Tuning an antibody against a Thermithiobacillus DsrE family protein

The starting design is an antibody Fv whose loops rest against a helical surface of a DsrE family protein from Thermithiobacillus.

Target sequence: MHWTIIIQSSPDAPQNPAFTALRLAGAAVADGEKVCLFLVEGALQLALQSPDIQGDEHFQAQRDMLLEYIEIGMNVQACGMCLTRECKNEGDLLPGVAKGSMKTLVASIRNSDRVLTF

Starting design: VH: QVQLQQSGPGLVKPSQTLSLTCGISGDSVSSTSAAWNWLRQSPSRGLEWLGRTYYDSEWHNDYAVSMKSRITINPDTSRNQFSLQLNSVTPEDTAVYYCARGDIYGGVPLPPGFAVWGRGTLVTVSS VL: QSVLTQPPSASGTPGQRVTISCSGSSSLIRGGSVNWYQQVPGKPPKLLIYYNDKRPSGVSDRFSGSKSGTSASLAISGLQSEDEADYYCEAASYIERIVVFGGGTKLTVL

Computed backbone of the complex, before any changes:
Amino acid sequence: MHWTIIIQSSPDAPQNPAFTALRLAGAAVADGEKVCLFLVEGALQLALQSPDIQGDEHFQAQRDMLLEYIEIGMNVQACGMCLTRECKNEGDLLPGVAKGSMKTLVASIRNSDRVLTF
Amino acid sequence: QVQLQQSGPGLVKPSQTLSLTCGISGDSVSSTSAAWNWLRQSPSRGLEWLGRTYYDSEWHNDYAVSMKSRITINPDTSRNQFSLQLNSVTPEDTAVYYCARGDIYGGVPLPPGFAVWGRGTLVTVSS
Amino acid sequence: QSVLTQPPSASGTPGQRVTISCSGSSSLIRGGSVNWYQQVPGKPPKLLIYYNDKRPSGVSDRFSGSKSGTSASLAISGLQSEDEADYYCEAASYIERIVVFGGGTKLTVL
């Protein structure tokens, strides 16, 4: 099946919603699902080469999961509007993260069997 | 300070089961912050990770692919220890066996690697 | 098959800087963190570097770690005779639930 997982929560948000989303993405891939990750708002920090937040062990655990998912070929997109608002561009993203849009998100949702947001 | 105390026989006959125990002081085997690992080291194979057990809402086990068919790692909460059983041993299983504590964050056993090790137990597999 | 490759040996003279390489798949090296261990004969391995470049408390700042592409490096500056030991790199995969060690590098101080 195809899943779209939308992460809007910052990696340092209470109750760890971004961390939970990353754990779910990994478990889904391990079970043979195809996952598209779409990062918006606070979750953009996970995809920046130079994050604006402090890189403690909690952040690094989330970054390590994301980096592994990129290297195995998971489709990972970051919201282009969010980048522009933060005065960033596609060159500020981790290699392997694509610049996305509401149009690419709609296409991902249309082609998915499951859509989850965190 | 966390310390690990290994015990078990140093000689095992081929085809038998290798059994080792690692006692924990300064931490709990059911800690949600730790994974409990077994490793081994031999001149021919170097340092190998064998597997781990850890608690996150339930007990989990991860085993090296080469070991899955023969290995069992079990926690013992009443004695605050964890064990290694390796079935059907051959002389190629002769090694120094180590237990080690790994960190868990948010239920995920990821870096920062192994900071606490047992002293090691030489196990020889021979007739 | 997940493998980390190290040179089997390295050497240097006191005061020199020595580097030890560790190479592997992109999913192990780029897609995660690399840790380094020192092992003196008769003792268990000791963690020197974690999260690619961080040192545990009590580890000399003569030891440093880095990575680039699919290769990681341990550097030892100001080489001393007590640095003579075996050195191992290590990486892990969250998806595969495994931990992998390099074959080790025997460092000789001449």
């Amino acid at each position: 099946m195809h899943w779209t997982i939308i992460i809007q929560s910052s990696p340092d948000a209470p109750q760890n919603p971004a961390f939970t989303a990353l754990r779910l993405a990994g478990a889904a891939v391990a079970d043979g699902e195809k996952v598209c990750l779409f990062l918006v708002e606070g979750a953009l920090q996970l995809a920046l080469q130079s994050p604006d937040i402090q890189g403690d062990e909690h952040f690094q655990a989330q970054r390590d999961m994301l980096l592994e998912y990129i290297e195995i070929g998971m489709n990972v997109q970051a919201c282009g509007m969010c980048l522009t608002r933060e005065c960033k561009n596609e060159g500020d993203l981790l290699p392997g993260v694509a610049k996305g849009s509401m149009k690419t998100l709609v296409a991902s949702i249309r082609n998915s069997d499951r859509v989850l947001t965190f | 300070q966390v310390q690990l105390q290994q015990s078990g026989p140093g000689l095992v006959k081929p085809s038998q089961t290798l059994s080792l125990t690692c006692g924990i002081s300064g931490d709990s085997v059911s800690s949600t912050s730790a994974a409990w690992n077994w490793l081994r080291q031999s001149p021919s194979r170097g340092l190998e990770w064998l597997g781990r057990t850890y608690y996150d809402s339930e007990w989990h086990n991860d085993y090296a692919v080469s070991m899955k068919s023969r290995i069992t790692i079990n926690p013992d909460t009443s004695r605050n220890q964890f064990s290694l059983q390796l079935n059907s041993v051959t002389p190629e299983d002769t090694a120094v066996y180590y237990c080690a504590r790994g960190d868990i964050y948010g239920g995920v056993p990821l870096p920062p690697g192994f900071a606490v090790w047992g002293r090691g137990t030489l196990v020889t597999v021979s007739s | 098959q997940s493998v980390l490759t190290q040179p089997p040996s390295a050497s240097g003279t006191p005061g020199q800087r020595v580097t030890i390489s560790c190479s592997g798949s992109s999913s192990l090296i780029r897609g995660g963190s690399v840790n380094w261990y020192q092992q003196v004969p008769g003792k268990p391995p000791k963690l020197l570097i974690y999260y690619n470049d961080k040192r545990p408390s009590g580890v000399s700042d003569r030891f440093s770690g880095s990575k680039s592409g699919t290769s990681a490096s341990l550097a030892i500056s100001g080489l001393q005779s007590e640095d003579e030991a075996d050195y191992y790199c290590e990486a892990a995969s969250y998806i595969e639930r495994i931990v992998v060690f390099g074959g080790g590098t025997k460092l000789t101080v001449l």

Residues are numbered sequentially along each chain. Heavy-chain CDR3 lies over target F19, R23, H58 and A61, while heavy-chain D56 forms a salt bridge with R23. The light-chain loops follow the target's acidic E57, D64, E68 and E71 and reach its hydrophobic M65, Y69 and I72. All structures here are modeled, so every effect on binding is a prediction. Each design is compared with the template, the best design so far, which is initially the starting Fv.

1. Problem: The light chain takes G to N at position 32, Y to T at position 51 and I to S at position 95. G32 grazes target D64, Y51 meets target E57 and Q60, and I95 sits against target E68, Y69 and I72. What follows? Solution: The calculation strongly disfavors the design and gives no reliable pose. Shrinking two interface side chains may cost packing, though no single substitution can be blamed.

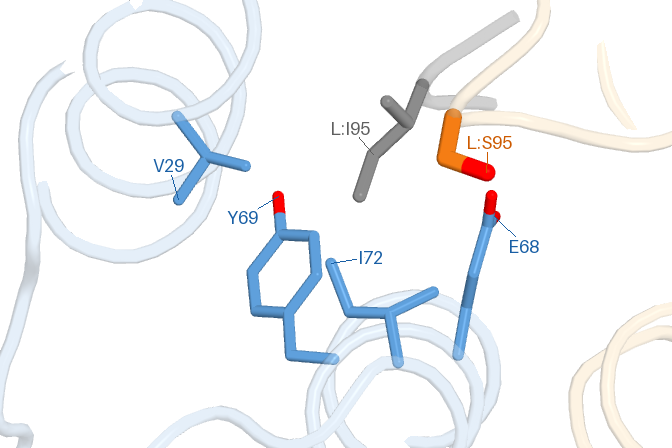
Light-chain I to S at position 95 is overlaid on the template's pose, with the old side chain gray, the new one orange and target V29, E68, Y69 and I72 blue. These views use one predicted model apiece and draw its polar contacts as dashes; the text follows the consensus of the predictions, so the two can differ.

2. Problem: Heavy-chain V to Q at position 108 joins light-chain I to R at position 95. The valine contacts target F19 and R23, the isoleucine target E68, Y69 and I72. How do polar replacements fare? Solution: They come out far behind in the prediction, with no dependable placement. Burying polar groups against nonpolar surfaces may be costly.

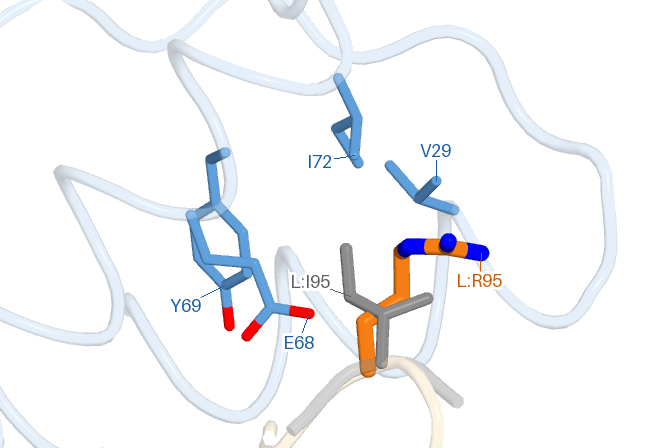
Light-chain I to R at position 95 appears with target V29, E68, Y69 and I72.

3. Problem: Heavy-chain D56 pairs with target R23, and light-chain S33 hydrogen-bonds to target D64. What comes of D to S at position 56 and S to T at position 33? Solution: The design is predicted to bind much more weakly. Its pose is uncertain, but removing the charge opposite R23 is a plausible cause, and threonine's extra methyl could contribute.

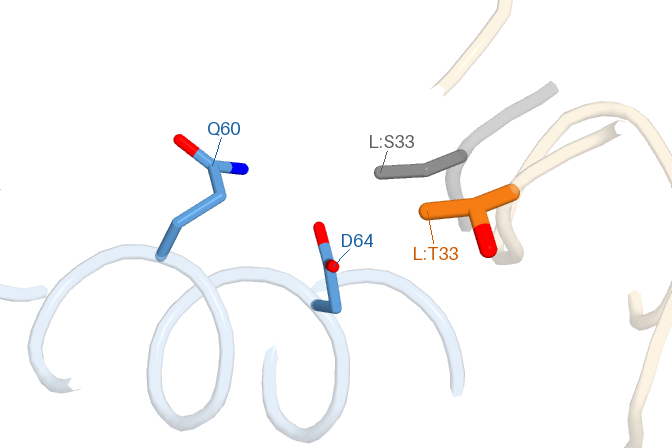
Light-chain S to T at position 33 is shown with target Q60 and D64.

4. Problem: The light chain receives S to K at position 27, which brushes target E71, and I to W at position 95, which contacts target E68, Y69 and I72. What do larger side chains do? Solution: The design underperforms badly in silico and has no convincing pose. Tryptophan may be too bulky for the isoleucine's place, although lysine's effect cannot be separated.

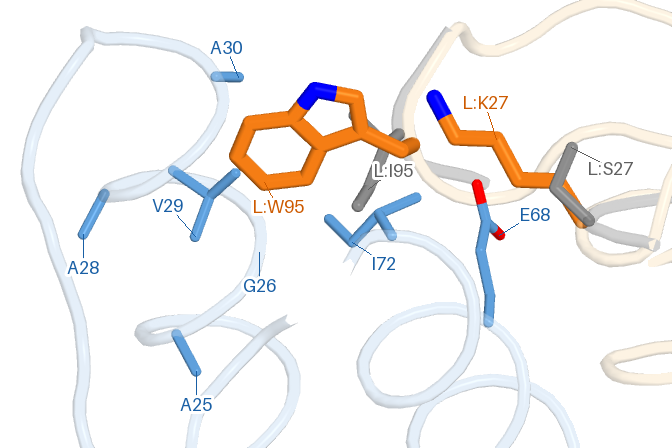
Light-chain W95 and K27 are overlaid on the template's pose near target V29, A30, E68 and I72.

5. Problem: Light-chain Y51 rests against target E57 and Q60, and light-chain S93 hydrogen-bonds to target E68. How do Y to F at position 51 and S to N at position 93 compare? Solution: Together they are expected to reduce affinity sharply. The complex is unresolved; perhaps the tyrosine hydroxyl matters, or the longer asparagine cannot reproduce serine's bond.

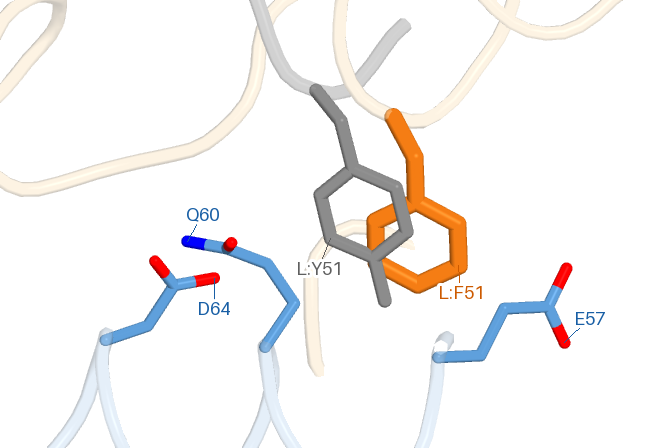
Light-chain Y to F at position 51 appears with target E57, Q60 and D64.

6. Problem: The heavy chain takes V to P at position 108, which contacts target F19 and R23, and P to L at position 111, which skims target D64. What is the effect? Solution: The design falls far behind in the prediction, without a trustworthy pose. Proline restricts the backbone, so adding one and removing another may reshape CDR3.

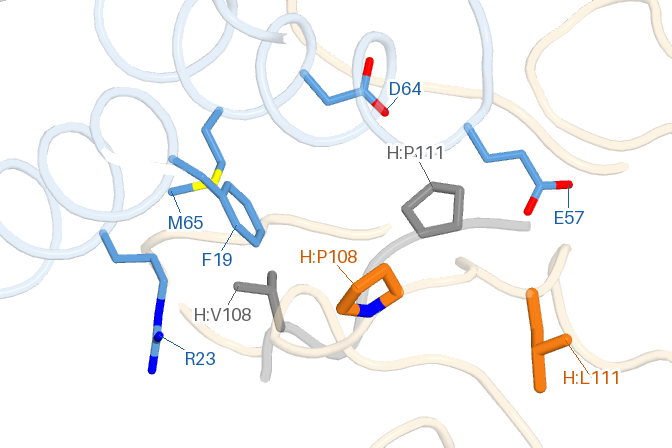
Heavy-chain P108 and L111 are overlaid on the template's pose with target F19, R23, E57, D64 and M65.

7. Problem: Heavy-chain Y to I at position 105 accompanies light-chain S to P at position 27. The tyrosine lies against target F19 and H58, hydrogen-bonding to the latter, and the serine grazes target E71. How does the pair fare? Solution: It is strongly favored by the calculation and becomes the template. Heavy-chain I105 contacts target F19, E57 and A61, and light-chain P27 meets target E71 and I72. Heavy-chain V108 gains target M65, while heavy-chain G106 loses its backbone bond to target R23 and heavy-chain L110 leaves A61. The new packing, perhaps with a stiffer light-chain loop, seems to outweigh the losses. Both substitutions carry forward.

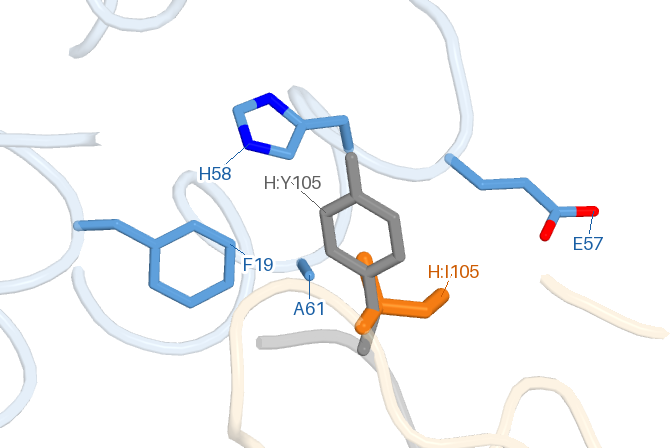
Heavy-chain Y to I at position 105 is shown with target F19, E57, H58 and A61.

8. Problem: Light-chain Y94 now contacts target R23, M65 and Y69, and its neighbor I95 target E68, Y69 and I72. Both backbones hydrogen-bond to E68. What about Y to E at position 94 and I to M at position 95? Solution: Predicted binding is far weaker, and no clear pose emerges. Glutamate removes an aromatic ring and may be repelled by E68.

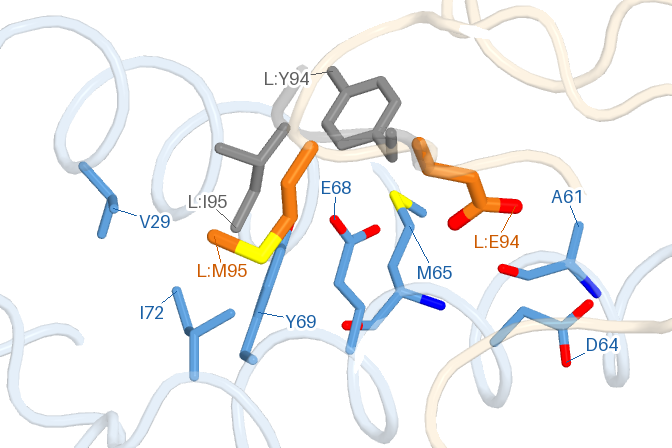
Light-chain E94 and M95 are overlaid on the template's pose near target M65, E68, Y69 and I72.

9. Problem: The light chain takes S to T at positions 26 and 93, where the serines hydrogen-bond to target E71 and E68, respectively. What do the added methyl groups do? Solution: The design is heavily disfavored by the calculation. Both hydrogen bonds disappear: light-chain T26 leans on E71, and T93 only skims E68. Light-chain P27 also loses its packing against target E71 and I72. Branching probably disturbs a close fit, even with the hydroxyls retained.

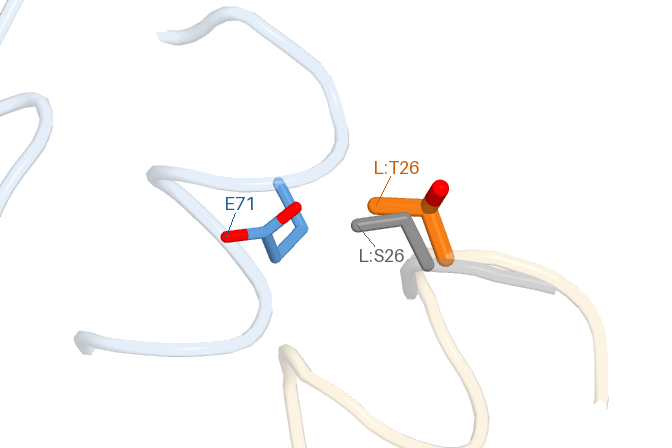
Light-chain S to T at position 26 appears beside target E71.

10. Problem: The light chain receives Y to H at position 51, S to E at position 93 and I to H at position 95. Y51 contacts target E57 and Q60, S93 bonds to target E68, and I95 covers target E68, Y69 and I72. What results? Solution: The design underperforms by a wide margin in silico. Its placement is uncertain, but glutamate beside E68 suggests repulsion, and histidine may replace isoleucine's packing poorly.

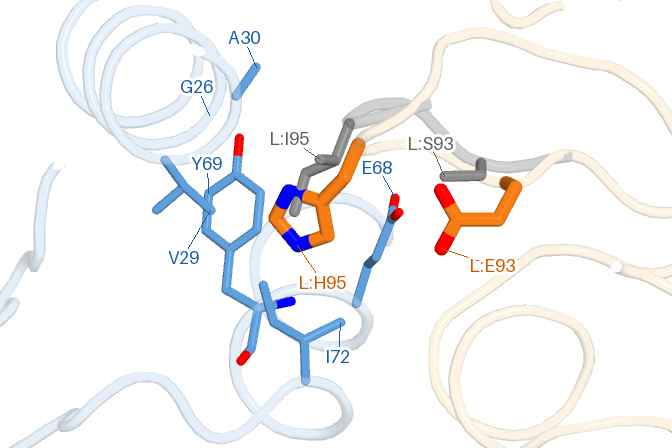
Light-chain H95 and E93 are overlaid on the template's pose near target A30, E68, Y69 and I72.

11. Problem: Light-chain framework residue Y50 brushes target E57, while light-chain S93 bonds to target E68. What follows from Y to F at position 50 and S to T at position 93? Solution: Affinity is expected to drop steeply, and no reliable complex forms in the model. Threonine at 93 is shared with design 9, making it a suspect, though neither design isolates it.

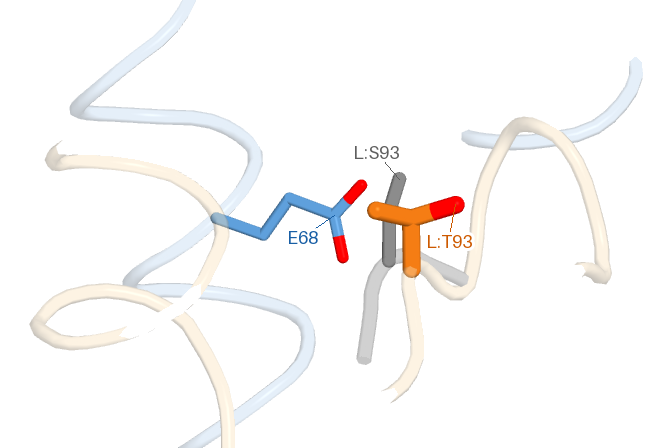
Light-chain S to T at position 93 is shown beside target E68.

12. Problem: The light chain takes S to G at position 93, which bonds to target E68, and Y to E at position 94, which contacts target R23, M65 and Y69. Where does this design land? Solution: It comes out far behind in the prediction, with no settled pose. Losing a hydroxyl and an aromatic ring while adding negative charge probably suits this acidic patch poorly.

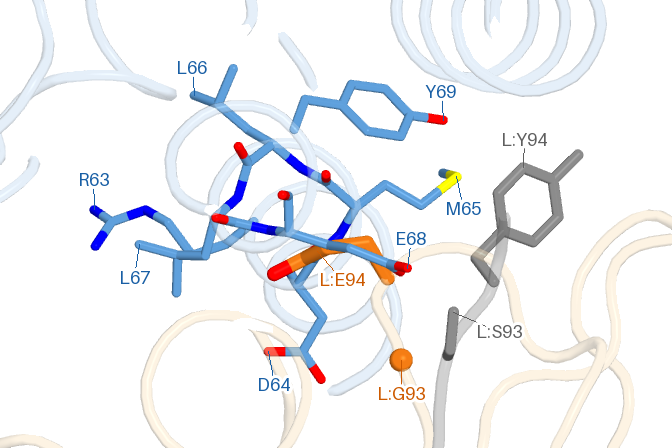
Light-chain G93 and E94 are overlaid on the template's pose near target D64, M65, E68 and Y69.

13. Problem: Heavy-chain I to Y at position 105 joins light-chain P to S at position 27 and Y to F at position 94. The isoleucine contacts target F19, E57 and A61, the proline target E71 and I72, and the outgoing tyrosine target R23, M65 and Y69. What happens? Solution: The calculation strongly disfavors the combination. Light-chain F94 keeps the tyrosine's contacts, but light-chain S27 only grazes the target. Heavy-chain Y105 returns to target F19 and H58, heavy-chain G106 regains its bond to R23, and light-chain Y51 loses E57. Undoing design 7 likely explains the decline, leaving phenylalanine's own effect unknown.

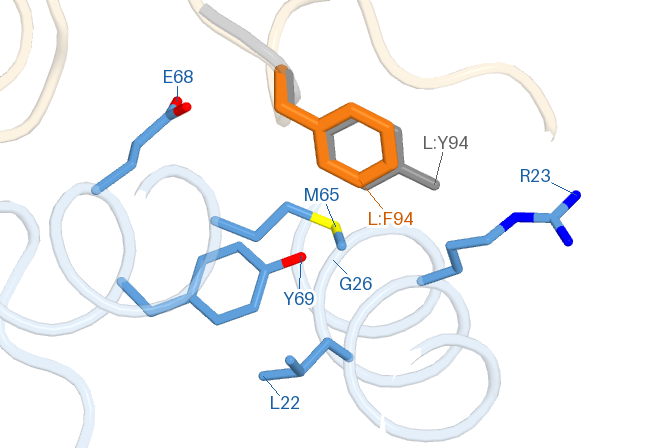
Light-chain Y to F at position 94 appears with target R23, M65, E68 and Y69.

14. Problem: Heavy-chain I to W at position 105 and G to Y at position 106 accompany light-chain Y to M at position 94. The isoleucine meets target F19, E57 and A61, the glycine skims target F19 and R23, and the outgoing tyrosine contacts target R23, M65 and Y69. How does this compare? Solution: The design is predicted to bind far more weakly and cannot be placed reliably. Adjacent large rings may crowd the heavy-chain loop, while methionine gives up aromatic packing.

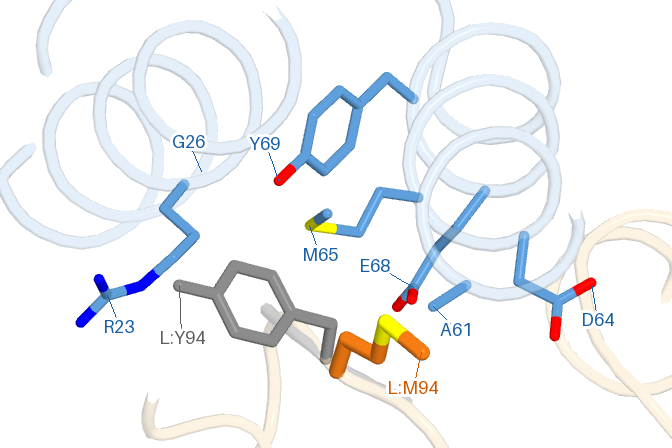
Light-chain Y to M at position 94 is shown with target R23, M65, E68 and Y69.

15. Problem: Heavy-chain P112 grazes target E57, and light-chain Y51 lies against target E57 and Q60. What do P to Y at position 112 and Y to Q at position 51 bring? Solution: The design underperforms markedly in silico. Heavy-chain Y112 hydrogen-bonds to target D64, and heavy-chain G106 to target R23, but light-chain Q51 makes only glancing contact. Light-chain G31 and S33 lose their bonds to target E68 and D64, and heavy-chain I105 leaves target A61. The new bonds apparently cannot repay the wider disruption.

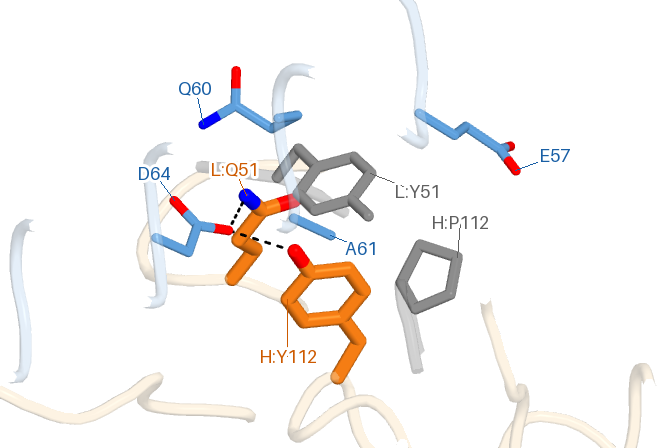
Light-chain Q51 and heavy-chain Y112 appear with target E57, Q60, A61 and D64.

16. Problem: Heavy-chain G to I at position 106 joins light-chain R to L at position 30 and S to D at position 33. The glycine brushes target F19 and R23, the arginine forms a salt bridge with target E71, and the serine bonds to target D64. What is the result? Solution: The substitutions are expected to reduce affinity greatly, and the pose is unclear. Removing a positive charge and adding a negative one probably works against this acidic surface.

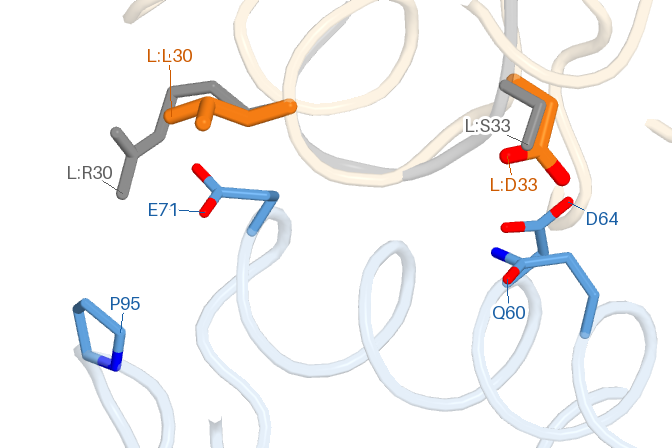
Light-chain D33 and L30 are overlaid on the template's pose near target Q60, D64 and E71.

17. Problem: Heavy-chain I to H at position 105 accompanies light-chain R to K at position 30 and G to A at position 31. The isoleucine contacts target F19, E57 and A61, the arginine pairs with target E71, and the glycine shares a backbone hydrogen bond with target E68. How does this design fare? Solution: It comes out ahead in the prediction and becomes the template. Heavy-chain H105 contacts target F19, H58 and A61 and hydrogen-bonds to H58. Light-chain K30 keeps the salt bridge, while A31 trades the backbone bond for packing against target L67 and E71. Heavy-chain V108 exchanges target R23 for A61, and heavy-chain L110 gains target E57 and A61, although light-chain S33 and Y51 lose target D64 and E57, respectively. Added packing and the histidine's bond may explain the gain, which belongs to the three substitutions jointly.

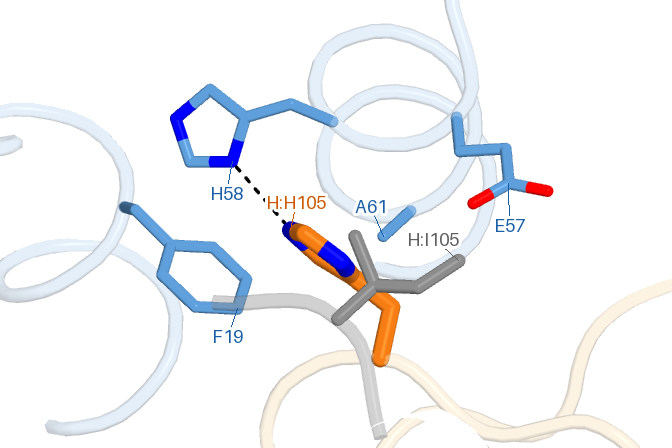
Heavy-chain I to H at position 105 is shown with target F19, E57, H58 and A61.

Design 17 is the best overall and is predicted to bind far more tightly than the start, with a confidently modeled interface. It carries heavy-chain H105 and light-chain P27, K30 and A31.

Final design: VH: QVQLQQSGPGLVKPSQTLSLTCGISGDSVSSTSAAWNWLRQSPSRGLEWLGRTYYDSEWHNDYAVSMKSRITINPDTSRNQFSLQLNSVTPEDTAVYYCARGDIHGGVPLPPGFAVWGRGTLVTVSS VL: QSVLTQPPSASGTPGQRVTISCSGSSPLIKAGSVNWYQQVPGKPPKLLIYYNDKRPSGVSDRFSGSKSGTSASLAISGLQSEDEADYYCEAASYIERIVVFGGGTKLTVL

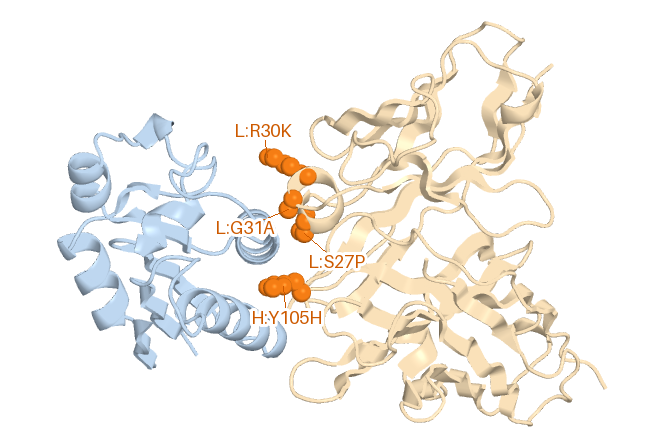
The final complex shows the target in pale blue and the binder in pale orange, with side chains that differ from the start as orange spheres.

On the heavy chain, the predictions favor an acid at position 56 opposite target R23, a medium-sized residue at 105 against target F19 and A61, such as a histidine that also bonds to H58, and aliphatic residues at 108 and 110 around A61. On the light chain, they favor proline at 27 and alanine at 31 near target E71, with a positive charge at 30 to pair with it. They also favor keeping serines at 26 and 93, tyrosine at 51 beside target Q60, an aromatic ring at 94 over target M65, and isoleucine at 95 against target Y69 and I72. Light-chain positions 93 to 95 together hold target E68 through hydrogen bonds.

The predictions argue against new light-chain acids facing target D64 or E68, loss of either salt bridge, branching at light-chain 93, polar or bulky replacements at light-chain 95, and large residues at heavy-chain 106. Because every design changes several residues at once, each of these preferences remains an inference.